Designing a minibinder against a Mucilaginibacter sigma-70 region 2 protein

A methionine near the target's C terminus lay against two helices of the starting binder, with basic side chains close by. The target was an RNA polymerase sigma-70 region 2 domain-containing protein from Mucilaginibacter, possibly just one domain of it, and the binder had 66 residues in three helices. All structures and outcomes here were predicted by computation, not measured.

Target: MDKNYTSQPALVELLLRRDPKGCQHLCESYSGRLYGFIVRIVKDAKAADRVLEKTFTAICNNIHQYTHSQLTFLTWALQLARSESIDYLCISKQKASFKEDKNKDNTDDTTAVAEIAVFNMIHQGYKVYEVAELLGMTVEDVKLNIRKAMKQKKNAN

Starting binder: MEEVLRKLREFVERIENGENPEELFEELLELFIDFQEDPSYSREERKKVFNLAMVATDPIMFRIHQ

Folding the sequences together gives this model.
């Protein structure tokens, strides 16, 4: 499959060779956009710095996979950034859960909890019918929750 | 799997060419929901496609080319 875009060859070649200029170009060209994307997910500036560092490491370690991905470099890099951000949130959520055992007195919106549960299960790769069965809702309800989550994310900016 | 990734790549190219993001979002959403109903994909494949779909619909993609 041919590469049909022209915007990437110097950076990708440098990264494949492990040339120090590759890291410099990566940082200069993408760090601002990657950071801005990450910080909106993790909502903490210090966490975003750590996730960005992990993202650069993942880019460098997996650059060979990029050449087979058929994606633009920015899109491919954003995939890695999102994956690292979600990994961070899963660890922080576990720590927050352990540290604060107070959910028993909440009257929180059960619809919001269901939407979060659906989204997390889909993120983890569960099939729609599995989500429906495990959460006790219809397949159509699962699909509606997915649509709502994606539309709300689009509109958040 | 390659077919779904090809369609998502085409969607990204349409954003990069300046197509209307509201119409593109609805097309992507339909594509993703149809993908999610197909039980033949592995758990890792589903995670990969979901991650790409979330990136493709992120406002950063629209700002780059708007």
């Amino acid at each position: 499959m041919d590469k049909n875009y022209t915007s990437q060859p110097a950076l990708v070649e440098l990264l494949l060779r492990r040339d120090p200029k590759g890291c410099q170009h990566l940082c200069e060209s993408y760090s601002g956009r990657l950071y801005g994307f990450i910080v909106r997910i993790v909502k903490d500036a210090k966490a975003a710095d750590r996730v960005l560092e992990k993202t650069f490491t993942a880019i460098c370690n997996n650059i060979h996979q990029y050449t087979h991905s058929q994606l633009t470099f920015l899109t491919w890099a954003l995939q890695l950034a999102r994956s690292e951000s979600i990994d961070y949130l899963c660890i922080s959520k576990q720590k927050a859960s352990f540290k604060e055992d107070k959910n028993k007195d909440n009257t929180d919106d059960t619809t919001a909890v269901a939407e979060i549960a659906v989204f997390n299960m889909i993120h983890q790769g569960y099939k729609v019918y599995e989500v429906a069965e495990l959460l006790g809702m219809t397949v159509e309800d699962v699909k509606l929750n997915i649509r709502k989550a994606m539309k709300q994310k689009k509109n958040a900016n | 799997m390659e077919e779904v990734l090809r369609k998502l790549r085409e969607f990204v190219e349409r954003i990069e060419n300046g197509e209307n993001p509201e119409e593109l979002f609805e097309e992507l959403l339909e594509l993703f929901i149809d993908f999610q109903e197909d039980p033949s994909y592995s758990r890792e494949e589903r995670k990969k496609v979901f991650n790409l779909a979330m990136v493709a619909t992120d406002p950063i993609m629209f700002r780059i080319h708007q």

Mutations were always in the binder, and each variant was compared with the baseline, the best design up to that point.

Variant 1 had tyrosine in place of Arg9, aspartate in place of Glu37 and lysine in place of Ile60. These had touched target Gln70 and Leu71, Lys143, and Phe37, respectively. The modelled interface deteriorated. No reliable pose emerged, leaving the cause unresolved.

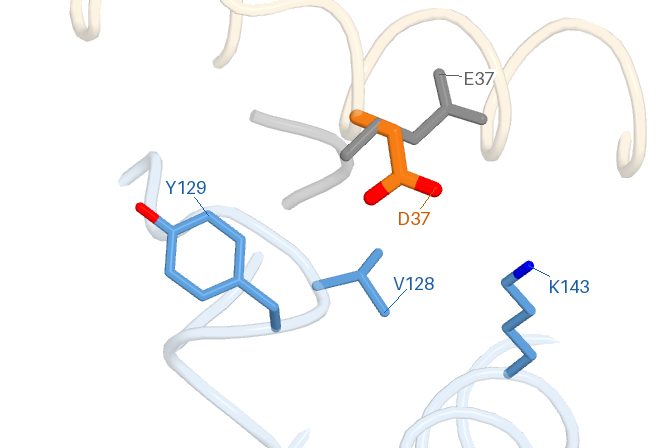
Aspartate in place of Glu37 near target Val128, Tyr129 and Lys143, with old side chains gray, new ones orange and target residues blue. Here and below, any dashes link polar atoms that lie close in one sampled model; the text counts only contacts that most of the models share.

Variant 2 put lysine in place of Leu29, methionine in place of Phe50 and histidine in place of Asp58. Leu29 had rested on target Arg147 and Met150, Phe50 on target Phe119, Ile122 and His123, and Asp58 had paired with target Arg40. Predicted affinity was much lower. The binding mode was uncertain, but lysine beside Arg147 may have been repelled.

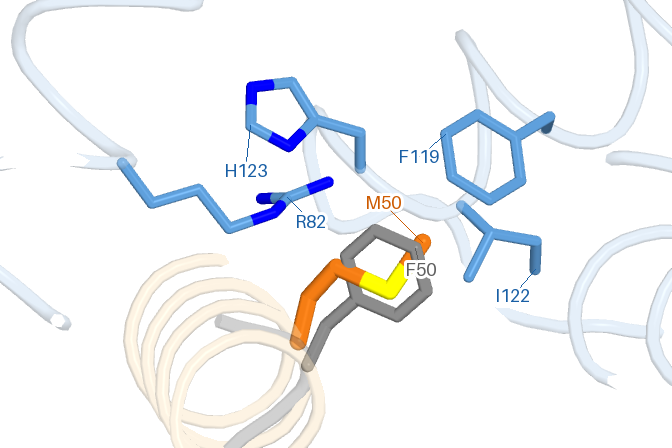
Methionine in place of Phe50, overlaid on the earlier pose, with target Arg82, Phe119, Ile122 and His123.

Variant 3 carried alanine in place of Glu22, methionine in place of Phe25 and aspartate in place of Leu29. The originals had lined the target's Arg147, Met150, Lys151 and Lys154. The set was predicted to weaken binding greatly. No dependable pose was found, though the shorter side chains may have covered this helix poorly.

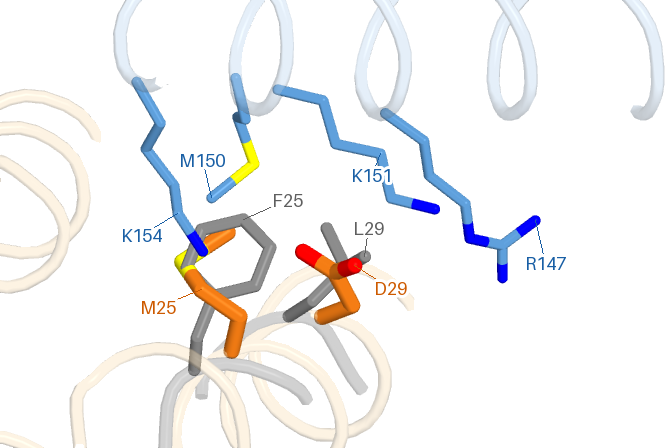
Methionine in place of Phe25 and aspartate in place of Leu29, with target Arg147, Met150, Lys151 and Lys154.

Variant 4 had isoleucine in place of Leu29, alanine in place of Arg43 and glutamate in place of Asn51. Arg43 had touched target Gly125 and Tyr126, and Asn51 had hydrogen-bonded to target Gln79 and Arg82. Predicted affinity was essentially unchanged, and the baseline stayed. Isoleucine kept leucine's contacts with target Arg147 and Met150, while the other two largely lost theirs, suggesting those had mattered little.

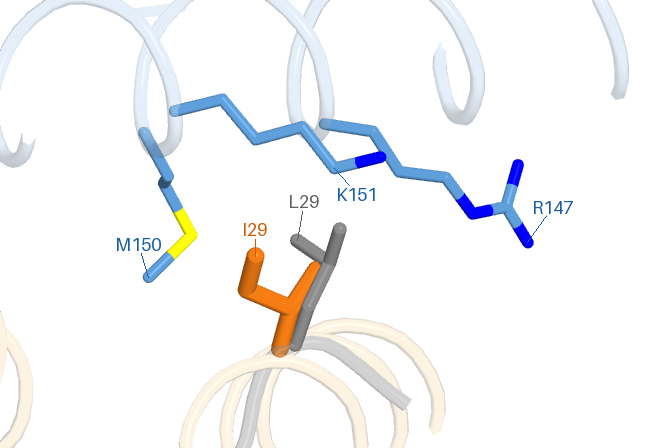
Isoleucine in place of Leu29, with the old binder overlaid on the new pose, beside target Arg147, Met150 and Lys151.

Variant 5 introduced isoleucine in place of both Lys47 and Leu52, and arginine in place of Thr57, all in helix 3. Lys47 had met target Gln124 and Gly125, Leu52 had met target Leu71 and Gln79, and Thr57 had only grazed target Met150. The modelled interface improved greatly, making this the baseline. In a shifted pose, the isoleucines retained Gln124 and Leu71, and Arg57 hydrogen-bonded to the backbone of target Met150 and Gln152. Arginine suits the exposed carbonyls at a helix end, though its contribution was not isolated here.

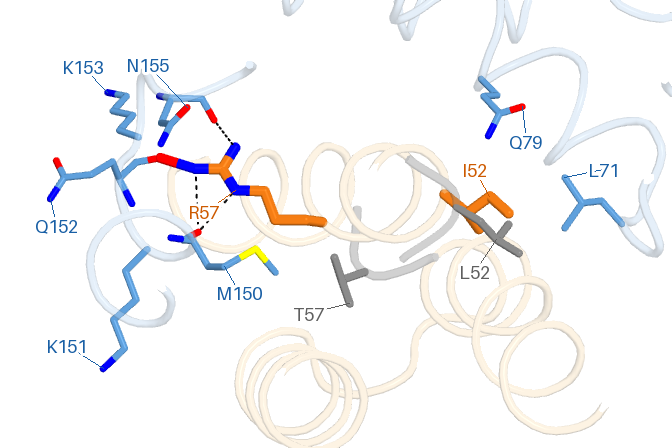
Arginine in place of Thr57 and isoleucine in place of Leu52, with target Leu71, Gln79 and Met150 to Lys153.

Variant 6 had only valine in place of Arg57, the residue bonded to that target backbone. Predicted affinity was lower. Valine touched target Lys153, the pose moved, and binder Arg9 lost contacts with the target's Gln70 to Thr72 loop. Arginine's reach and hydrogen bonds probably helped position the whole binder.

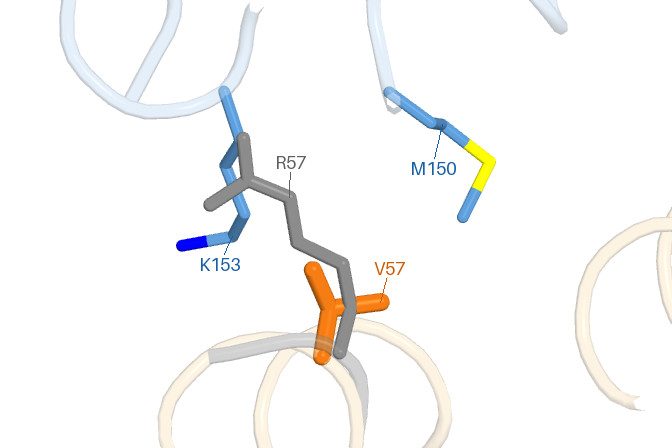
Valine in place of Arg57, with the old binder overlaid on the new pose, beside target Met150 and Lys153.

Variant 7 combined glutamine in place of both Glu2 and Arg57 with tryptophan in place of Gln66. Glu2 had brushed target Gln70, and Gln66 had no lasting partner. The modelled interface deteriorated sharply. No convincing pose remained, and losing Arg57's backbone bonds was a plausible contributor.

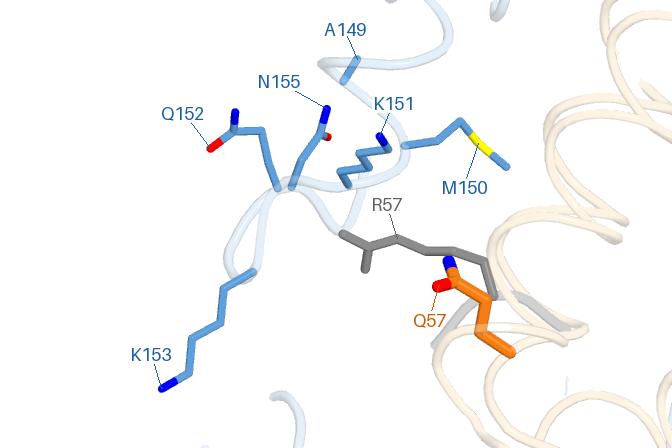
Glutamine in place of Arg57, overlaid on the earlier pose, with target Ala149 to Lys153.

Variant 8 put leucine in place of Glu37, glycine in place of Arg46 and phenylalanine in place of Ile52. Their respective target partners had been Lys143, Gly125 and Lys127, and Leu71. This was predicted to weaken binding. The pose shifted, and Leu37 lay against target Val128 and Lys143, but Gly46 and Phe52 had no stable contacts. Glycine may also have loosened helix 3.

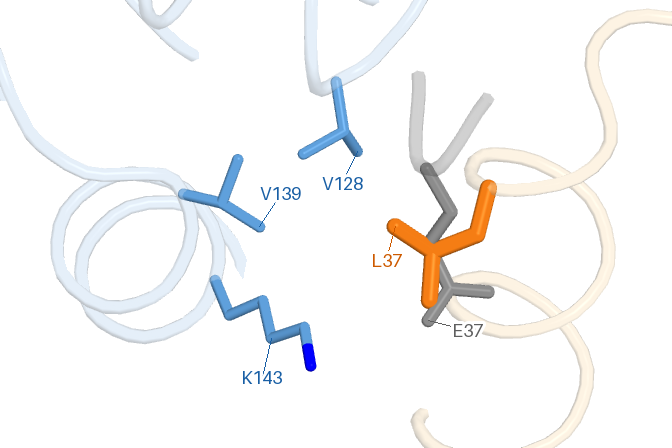
Leucine in place of Glu37, with target Val128, Val139 and Lys143.

Variant 9 had phenylalanine in place of Tyr41, threonine in place of Arg57 and proline in place of Phe62. Tyr41 had skimmed target Lys127, Arg57 had held the target backbone, and Phe62 had rested on target Phe37 and Arg40. Predicted affinity was far lower. The pose could not be trusted, but threonine lacks arginine's reach and proline could have disrupted helix 3.

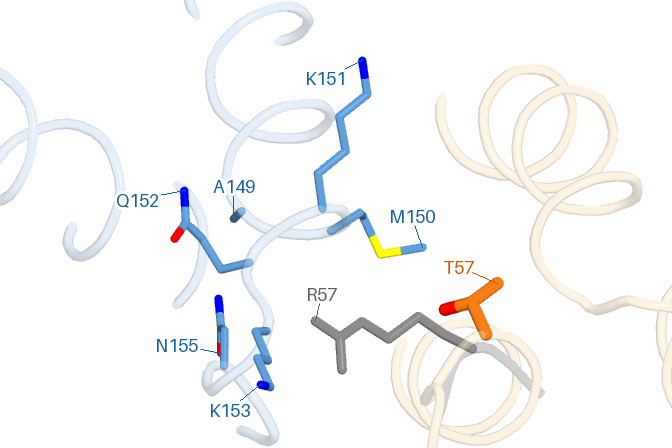
Threonine in place of Arg57, overlaid on the earlier pose, with target Ala149 to Lys153.

Variant 10 had just aspartate in place of Arg9, which had contacted target Gln70, Leu71, Thr72 and Thr75. The modelled interface improved, and the mutation was carried forward. Asp9 hydrogen-bonded to both threonines and to the Thr72 backbone, while binder Glu16 gained a salt bridge with target Arg33. A short carboxylate seemed well suited to the hydroxyls and backbone at the start of this target helix.

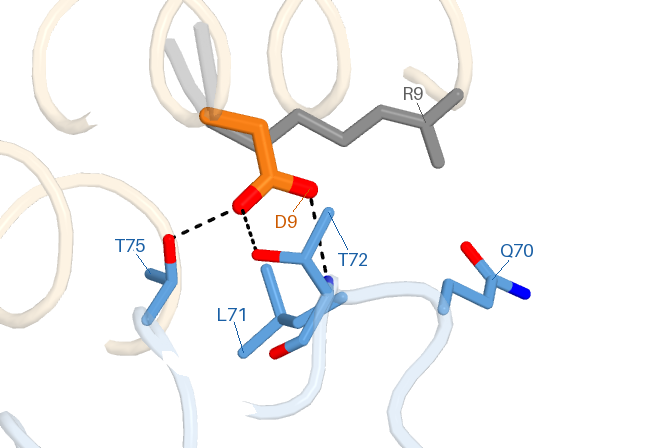
Aspartate in place of Arg9, with target Gln70, Leu71, Thr72 and Thr75.

Variant 11 brought tyrosine in place of Phe25, glutamate in place of Leu29 and leucine in place of Pro59. These had covered target Met150 and Lys151, Arg147 and Met150, and Phe37, respectively. The combination was predicted to strengthen binding and became the baseline. Tyr25 and Leu59 kept their predecessors' partners, and Glu29 formed a salt bridge with Arg147. Glutamate may have reached where the earlier aspartate could not, though all three mutations shared the credit.

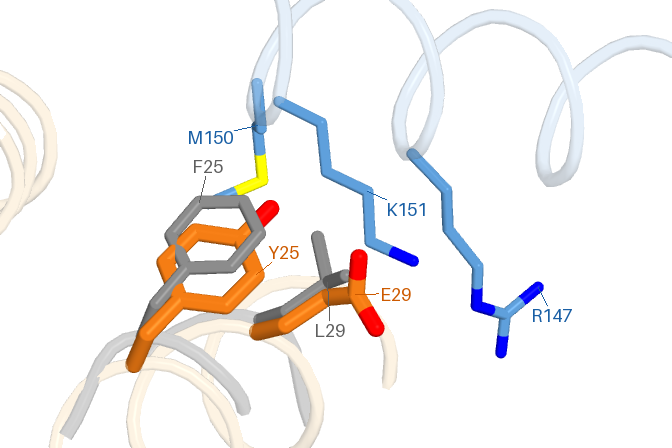
Tyrosine in place of Phe25 and glutamate in place of Leu29, with target Arg147, Met150 and Lys151.

Variant 12 had leucine in place of both Gln36 and Glu37, and glutamine in place of Lys48. The originals had touched target Ile122, Lys143 and the Ser69 backbone, respectively. The modelled interface held level, and the baseline stood. The leucines added contacts with target Ile146 and Val128, perhaps offsetting the lost salt bridge and backbone bond.

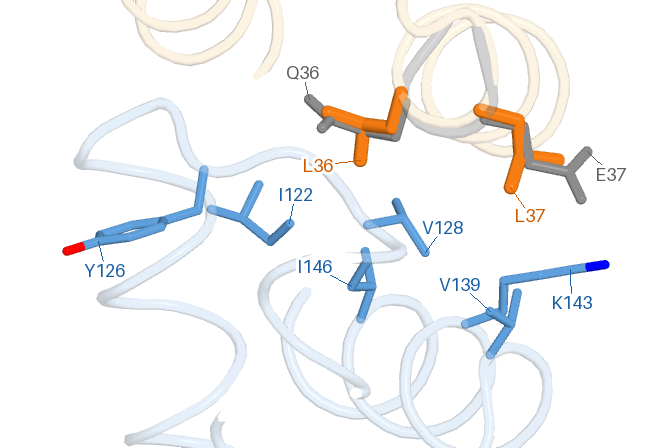
Leucines in place of Gln36 and Glu37, with target Ile122, Val128, Lys143 and Ile146.

Variant 13 put serine in place of Glu2, glutamate in place of Arg43 and histidine in place of Phe50. Glu2 had met target Gln70, Arg43 target Gln124 and Gly125, and Phe50 target Phe119, Ile122 and His123. Predicted affinity was lower. Ser2 only grazed Gln70, and the others disengaged. Polar histidine was probably a poor match for phenylalanine's largely hydrophobic patch.

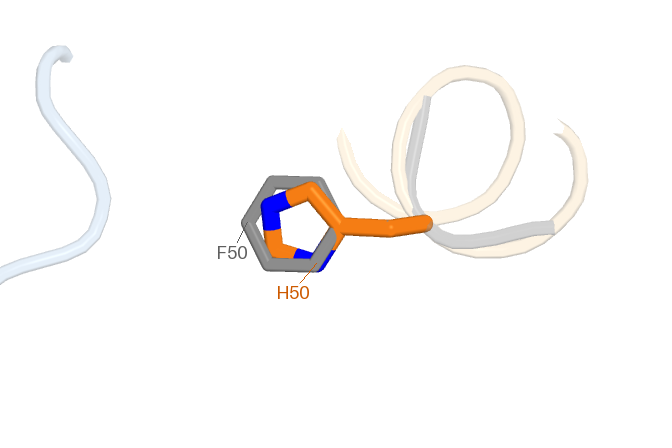
Histidine in place of Phe50, with the old binder overlaid on the new pose and no target residue near enough to draw.

Variant 14 had only leucine in place of Glu37, which had paired with target Lys143 while sitting near target Glu140. Predicted affinity was about the same, so glutamate stayed. Leucine lay against target Val128 and Lys143. New packing and relief from like-charge repulsion apparently balanced the lost salt bridge.

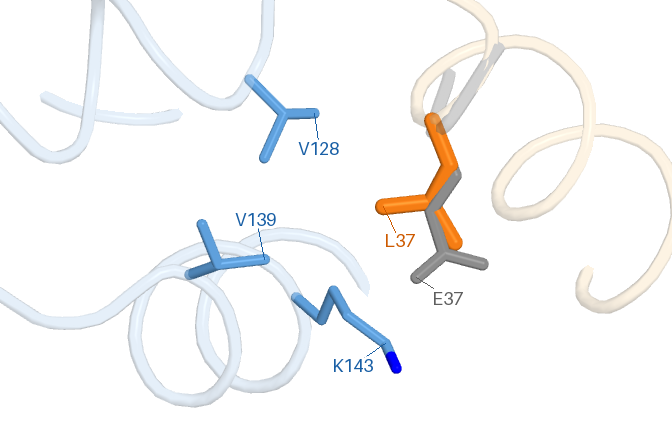
Leucine in place of Glu37, beside target Val128, Val139 and Lys143.

Variant 15 carried tryptophan in place of both Phe32 and Ile47, and methionine in place of Arg57. Phe32 had sat among target Ile122, Ile146 and Met150, Ile47 on target Gln124, and Arg57 at the target backbone. The modelled interface deteriorated severely. Trp32 kept the same partners, but Trp47 and Met57 hardly reached the target. Methionine's inability to replace arginine's hydrogen bonds probably contributed.

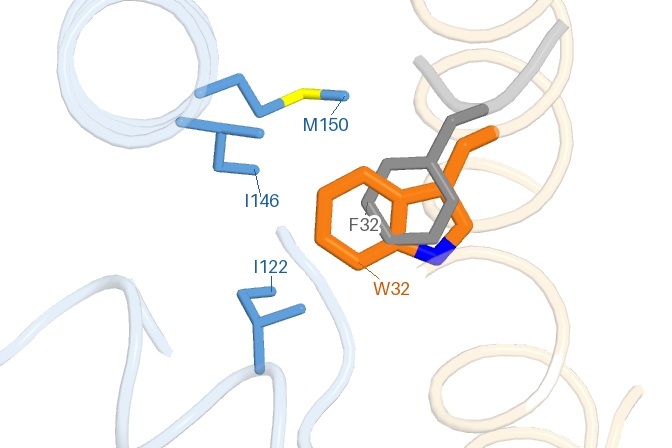
Tryptophan in place of Phe32, with target Ile122, Ile146 and Met150.

Variant 16 had isoleucine in place of Gln36, tryptophan in place of Arg46 and valine in place of Phe50. Their target partners had been Ile122, Gly125 and Lys127, and the Phe119 patch, respectively. The mutations were predicted to weaken binding. Ile36 met target Val128 and Ile146, and Trp46 reached Ile122, but Val50 touched only target His123. Valine was probably too small to cover the patch.

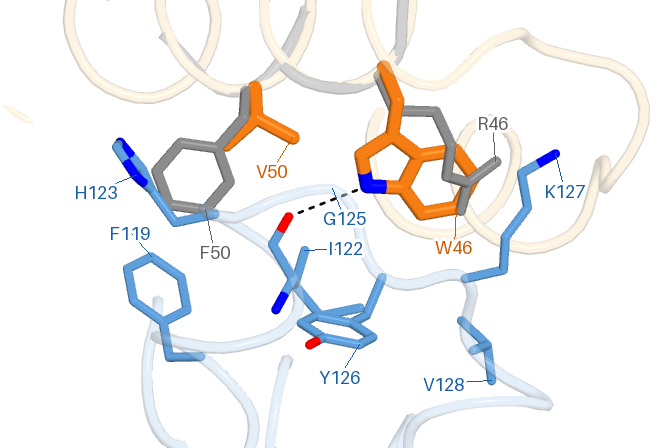
Tryptophan in place of Arg46 and valine in place of Phe50, with target Phe119, Ile122, His123 and Gly125 to Val128.

The best design was variant 11, which added Asp9, Tyr25, Glu29, Ile47, Ile52, Arg57 and Leu59 to the start. Its interface was modelled with confidence, and its predicted affinity was far higher than the starting binder's.

Final binder: MEEVLRKLDEFVERIENGENPEELYEELEELFIDFQEDPSYSREERIKVFNIAMVARDLIMFRIHQ

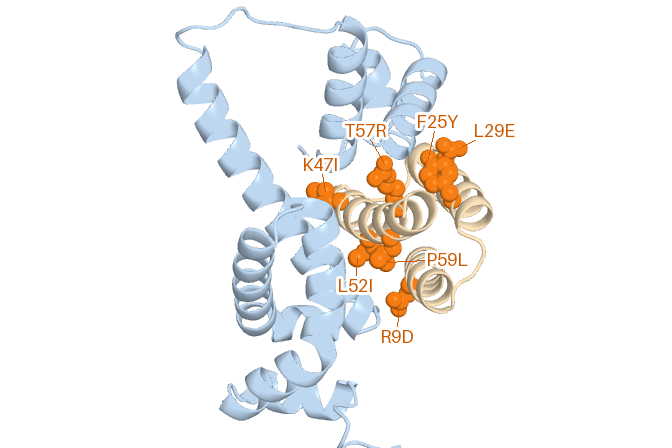
The final complex, with the target pale blue, the binder pale orange and side chains that differ from the start as orange spheres.

The predictions favored arginine at binder position 57, bonded to the backbone of target Met150 and Gln152, and aspartate at 9, facing target Thr72 and Thr75. Single mutations supported both. Less directly, they favored glutamate at 29 against target Arg147, aromatics at 25 and 32 around target Met150, phenylalanine at 50 on target Phe119 and Ile122, and aliphatic side chains at 47, 52 and 59. Position 37 accepted glutamate or leucine. The modelled results argued against replacing Arg57 and, with less certainty because other mutations came along, against smaller or polar residues at 50, lysine or aspartate at 29, and adding glycine or proline to helix 3.